The target is a YHS domain-containing protein from Chitinophagaceae.

Target sequence: MAVKTDSAKTKLKNLAFDSKTDLVCGMPVKAGVEDTAHYKGKVYGFCAKECKEEFLKDPQQYLTAK

Starting binder sequence: SPEEELRALKDEASVILEEADKNGDVKKGIDALVKVVEAAADMGNDVAIEFIDNVKKEKENPDEKMGRIMIKAGQKFLEIAIPS

Backbone model:
Amino acid sequence: MAVKTDSAKTKLKNLAFDSKTDLVCGMPVKAGVEDTAHYKGKVYGFCAKECKEEFLKDPQQYLTAK
Amino acid sequence: SPEEELRALKDEASVILEEADKNGDVKKGIDALVKVVEAAADMGNDVAIEFIDNVKKEKENPDEKMGRIMIKAGQKFLEIAIPS
Repeated sequence: MAVKTDSAKTKLKNLAFDSKTDLVCGMPVKAGVEDTAHYKGKVYGFCAKECKEEFLKDPQQYLTAK
Repeated sequence: SPEEELRALKDEASVILEEADKNGDVKKGIDALVKVVEAAADMGNDVAIEFIDNVKKEKENPDEKMGRIMIKAGQKFLEIAIPS
């Protein structure tokens, strides 16, 4: 079965995440992502929906944390 | 063997995490998660090595909201990072 170009383009973008880890829980995105988010022109991957939902409530908190 | 010990820790943590998700006993779930993630990291598991700092941070500075999130993340960790 052939995957349409739009789906392949989406999967390639998921491989080029702007953080190597889920910014909420710390798991590496290479292990697999359940969900993604676009924020201010960047793409982030998350291991679970709960992590994405938490990120989207206050993204700045996770983007400036050390 | 270290592999058998890790599998036992995984099985024990899976039960505790499931109960924590249902009943809200987040502290018990985080304690179990630290043990299994540490064991996996000690064996060179790359996912565990990256994950362990956030799990330990939650254990040291408990937060109900983050703890519940870490329970879900911990269940995912057991599924994808520790083979049967």

All structures and binding effects described here are predicted by computation, and none has been measured.

Should V47L be made in the starting binder, recognition of the target is predicted to deteriorate. V47, on binder helix 3, rests against target P28 and A31. Leucine keeps both and also reaches target K30, while binder F51 picks up target G26. Added contact is evidently no guarantee of a better fit, and the shorter valine may simply suit the space. The starting design remains the running best.

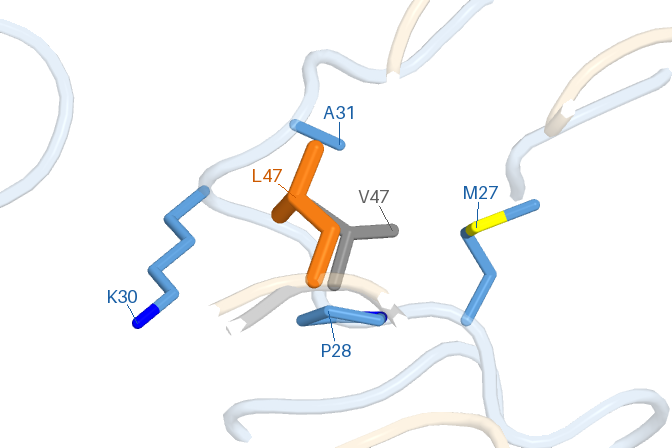
V47L beside target M27, P28, K30 and A31, with the old side chain in gray, the new one in orange and target residues in blue. The close-ups each come from a single predicted structure, whose polar contacts are dashed; the text counts only contacts that most of the models share.

The next design carries I80P. Predicted outcome: loss of affinity. I80, on binder helix 4, lies against target A31, whereas proline makes no lasting contact. A salt bridge appears between binder E50 and target K20 but does not compensate. Proline lacks the backbone hydrogen used in helical hydrogen bonds, so it may disturb the end of this helix. The edit is dropped.

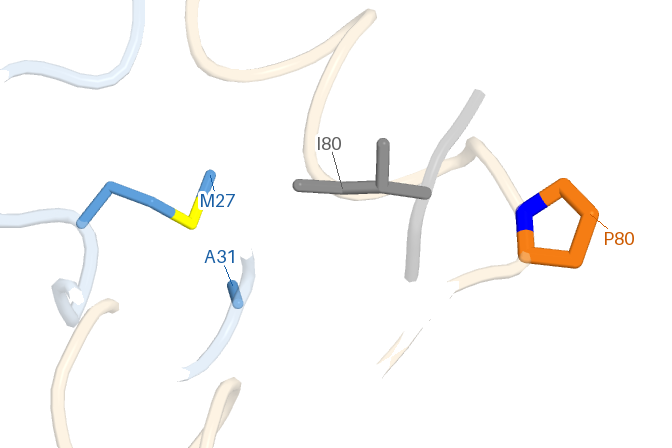
I80P shown with target M27 and A31.

In the F77L variant, predicted recognition is poorer than in the running best. Both side chains meet target M27 from binder helix 4. Elsewhere, binder F51 gains target G26 and binder N54 stops packing against target C25. Aromatic rings often pair well with methionine, and the smaller leucine probably covers it less fully. F77 stays.

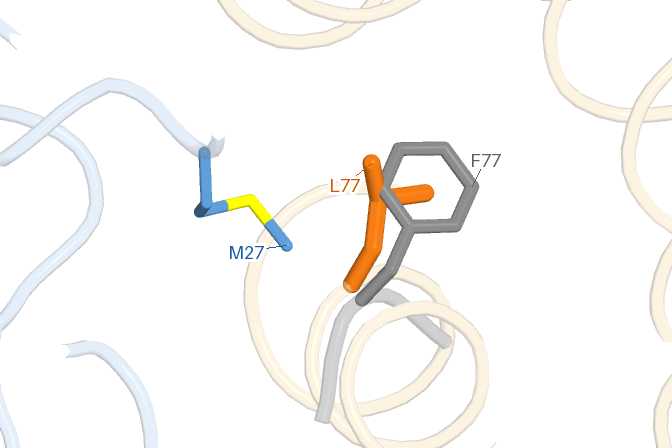
F77L next to target M27.

If I69R were made, binding would be expected to suffer. I69, on binder helix 4, contacts target V24 and E54. Arginine retains these, reaches target C25, and adds a salt bridge to target E54 and a hydrogen bond to target Y62. However, binder F51 and N54 both lose their hold on target C25, including the hydrogen bond from N54 to its backbone. The new polar bonds seem to come at the expense of more valuable contacts, and isoleucine is retained.

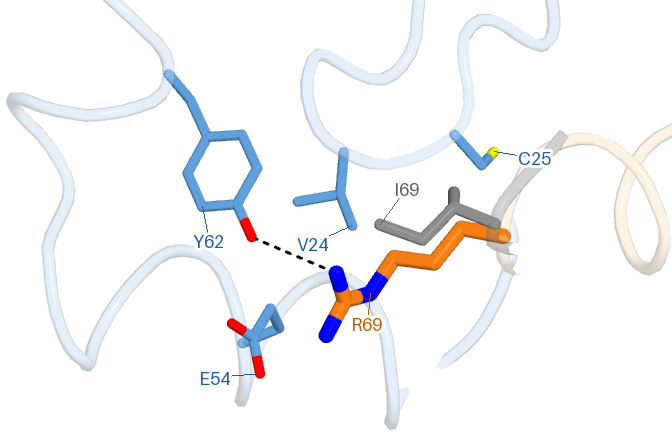
I69R with target V24, C25, E54 and Y62, the old binder laid onto the new pose.

Should K72N be made, predicted recognition will continue essentially unaltered. K72, on binder helix 4, lies along target E50 and forms a salt bridge with it, while asparagine offers a hydrogen bond instead. Binder F51 trades target C25 for G26, and binder N54 loses its packing against that cysteine. The positive charge at position 72 appears dispensable, but the edit brings no advantage and is not kept.

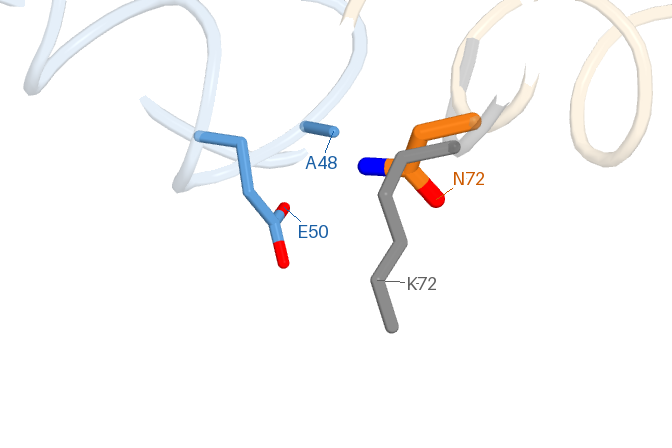
K72N near target A48 and E50.

Consider binder edit E50A. Predicted outcome: no appreciable change in affinity. This position on helix 3 sits against target P28, and alanine preserves the contact, although binder K65 ceases to pack against target E54. The result suggests that the part of the side chain nearest the backbone does the work, with little help from the carboxylate. The running best is unchanged.

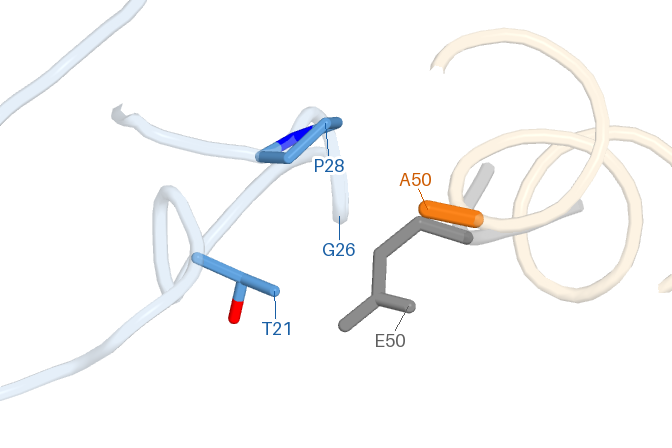
Binder edit E50A with target T21, G26 and P28.

In the binder's E50T variant, predicted recognition is improved over the running best. Threonine touches target P28 just as glutamate and alanine do, so the contacts alone do not explain the gain. One possibility is that its compact, branched side chain fits the proline ring more closely than either. E50T is carried forward.

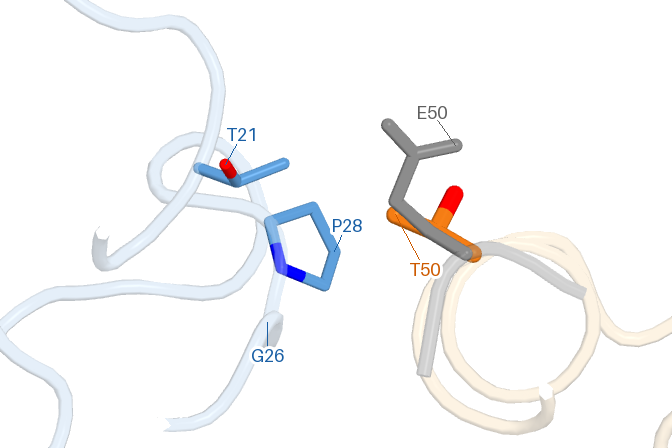
Binder edit E50T with target T21, G26 and P28.

If K65I were added, modelled binding would be largely untouched. K65, on binder helix 4, forms a salt bridge with target E54 but also lies near the like charge of target K57. Isoleucine only grazes that glutamate. Removing an attraction and a repulsion together may leave little net effect, and the lysine stays.

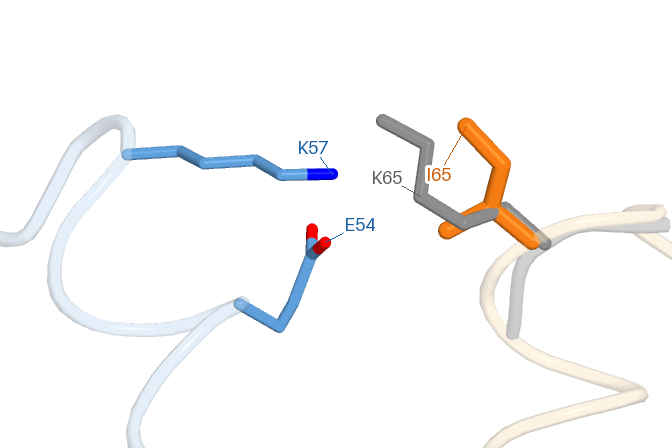
K65I alongside target E54 and K57.

Should I80N be made, recognition is predicted to improve. In the running best, binder I80 contacts target M27 and A31, whereas asparagine merely brushes A31. Elsewhere, binder D46 gains a salt bridge with target K30 and binder K76 settles against target A48, while binder V47 loses target M27. A small polar residue may allow this favorable adjustment without the backbone strain expected of proline. I80N joins E50T in the running best.

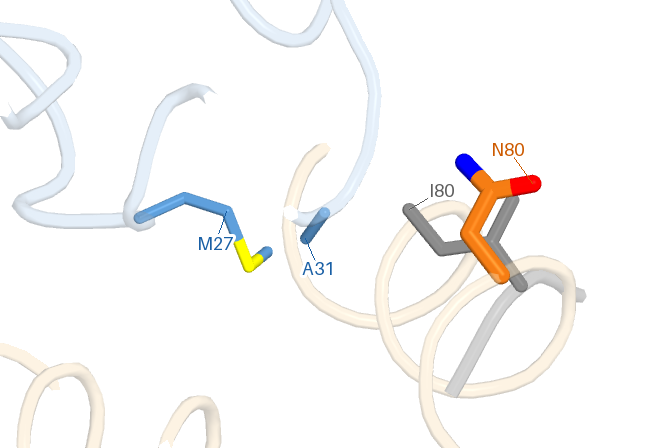
I80N shown with target M27 and A31.

The next edit is F51V. Predicted outcome: a large loss of affinity. F51 extends from binder helix 3 to target C25 and M27, both sulfur-containing residues that suit an aromatic partner. With valine, the complex cannot be modelled reliably, so its contacts are unknown. Valine is probably too short to cover the same surface. F51 is retained.

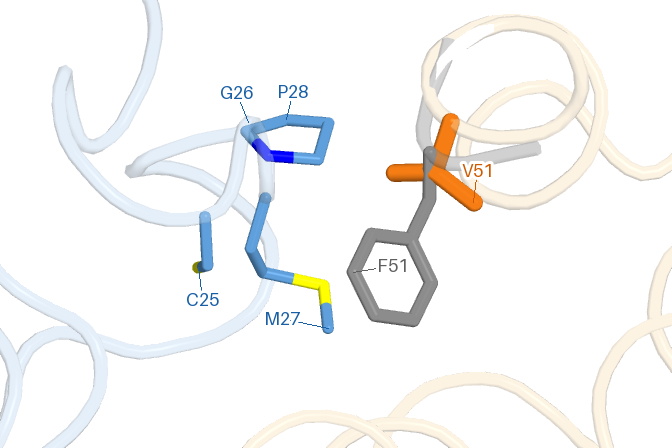
F51V with target C25, G26, M27 and P28.

In the K72Y variant, computed recognition falls below that of the running best. Binder K72 now rests against target E50 without a salt bridge, and tyrosine does the same, but binder K76 loses contact with target C47. The bulky ring may disturb this neighbor one helical turn away. The edit is set aside.

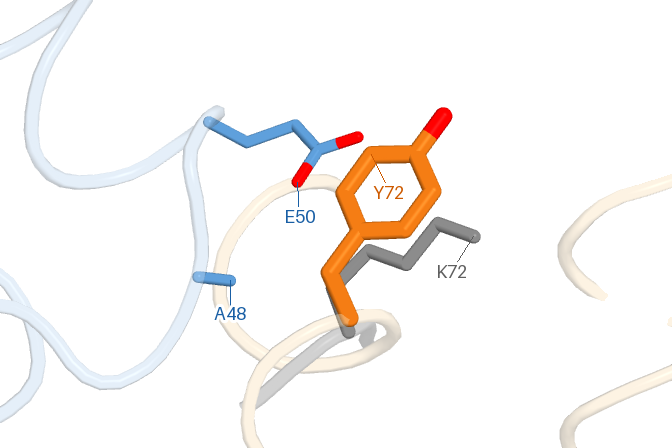
K72Y near target A48 and E50.

If A73L were made, predicted binding would be severely compromised. A73, on binder helix 4, sits directly against target C25, and the leucine design yields no dependable bound arrangement. An alanine in contact implies that the helix passes close to the target, so a larger side chain probably holds the surfaces apart. Alanine stays.

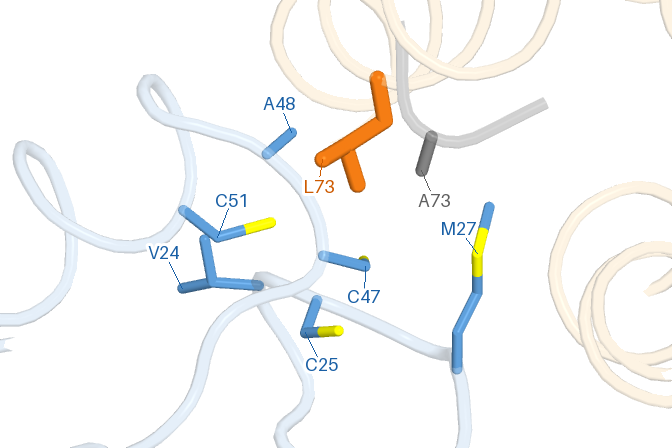
A73L among target V24, C25, M27, C47, A48 and C51.

Should M70W be made, recognition is expected to deteriorate. Methionine and tryptophan both reach target C25 from binder helix 4, but the surroundings shift. Binder M66 loses target V24 and gains E54, binder I69 gains target E50, and binder F51 gains target G26. Binder K65 also moves clear of target K57. Accommodating the rigid ring seems to cost more than these gains return, and the flexible M70 is kept.

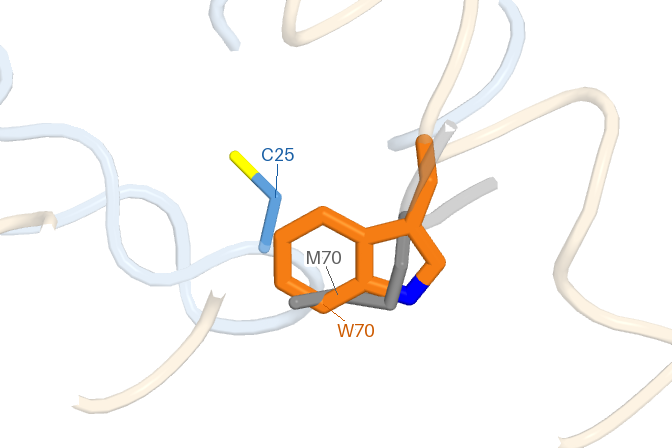
M70W next to target C25.

Now take K72I. Predicted outcome: gain of affinity. Like lysine, isoleucine lies against target E50, and no other contact changes, leaving the cause uncertain. Glutamate has a nonpolar stretch below its charged tip, and a compact hydrophobic side chain may fit there while giving up less freedom of motion than lysine. The running best becomes E50T/K72I/I80N.

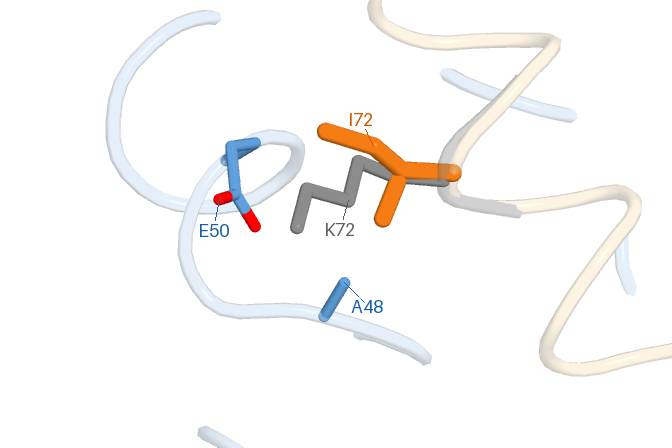
K72I near target A48 and E50.

In the I69D variant, predicted recognition is far poorer than in the running best. Binder I69 contacts target V24 and E54, but with aspartate there is no trustworthy placement of the binder. The edit probably removes nonpolar cover from the valine and brings a negative charge close to the glutamate. It is discarded.

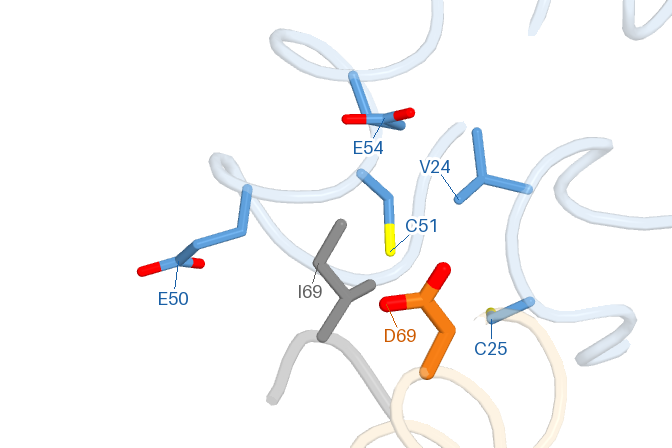
I69D with target V24, C25, E50, C51 and E54.

If I72L were made, binding would be expected to weaken. Leucine and isoleucine both contact target E50, so the contacts do not distinguish them. The two are isomers that branch at different carbons, which suggests that shape matters at binder position 72 beyond hydrophobicity alone. I72 stays.

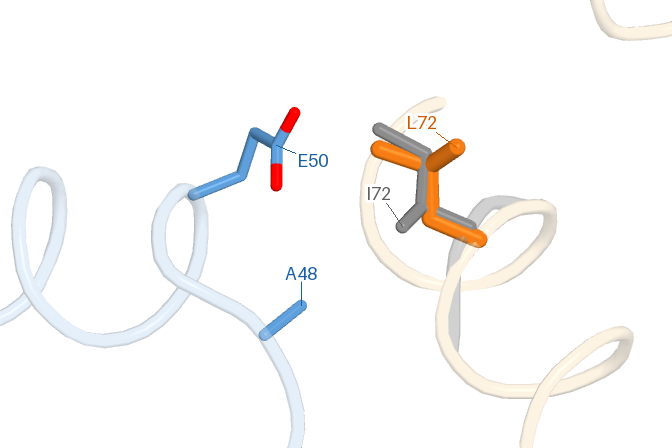
I72L near target A48 and E50.

Should V47L be made in the present running best, predicted recognition will deteriorate. Binder V47 already reaches target P28, K30 and A31, so leucine finds no new partner. Binder F51 gains target G26, but the salt bridge from binder D46 to target K30 is lost. Since the edit also does poorly in the starting design, which lacks that bridge, a preference for valine's shape is the likelier common cause. V47 is kept.

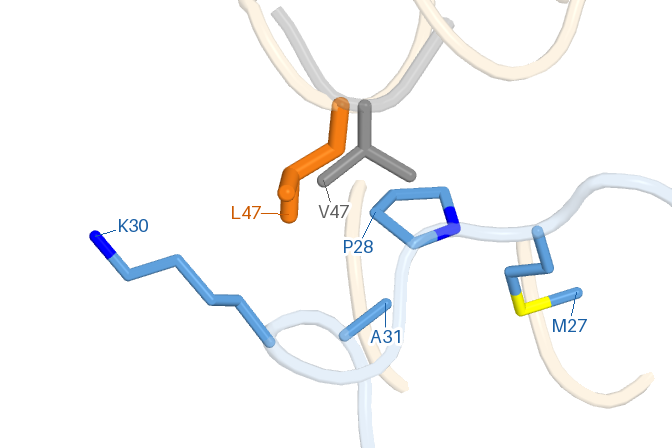
V47L beside target M27, P28, K30 and A31.

Consider I69Y. Predicted outcome: a large loss of affinity. Where binder I69 fits against target V24 and E54, tyrosine leaves the binding arrangement unresolved. Its ring may be too large for the site. Together with the arginine and aspartate designs, this points to a need for a moderately sized nonpolar residue, and I69 is retained.

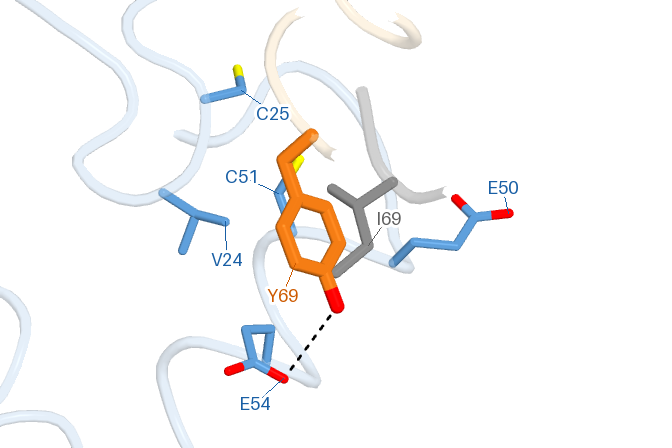
I69Y with target V24, C25, E50, C51 and E54.

The best design overall is E50T/K72I/I80N. It is predicted to bind far better than the starting design, and its interface is modelled with confidence.

Final binder sequence: SPEEELRALKDEASVILEEADKNGDVKKGIDALVKVVEAAADMGNDVAITFIDNVKKEKENPDEKMGRIMIIAGQKFLENAIPS

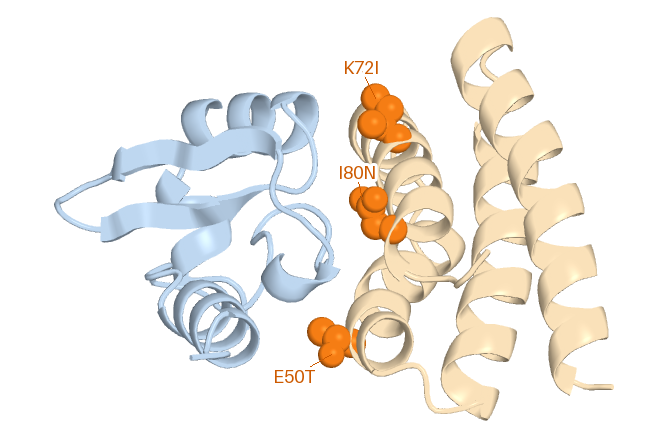
The whole final complex, with the target in pale blue, the binder in pale orange and the side chains changed by E50T/K72I/I80N as orange spheres.

The predictions favor a binder whose helices 3 and 4 fit closely around the target loop from V24 to P28. Target C25 is central, met by the binder's aromatic F51, flexible M70 and small A73, while binder N54 hydrogen-bonds to the backbone of target V24 and C25. Binder F51 and F77 supply rings for target M27, and binder M66 and I69 give nonpolar cover to target V24. The largest predicted losses come from shrinking binder F51, enlarging A73, or replacing I69 with aspartate or tyrosine.

Around this center, the predictions favor side chains that branch near the backbone: binder V47 and T50 against target P28, and binder I72 against target E50. Binder position 80 does best with asparagine, despite scant contact. Binder D46, K65 and K76 form salt bridges with target K30, E54 and E34 respectively, although K65 can give way to isoleucine with little predicted effect. Other binder choices to avoid are leucine at 47, 72 or 77, arginine at 69, large rings at 70 or 72, and proline at 80. In these models, the target rewards a well-matched shape more reliably than added bulk or extra contacts.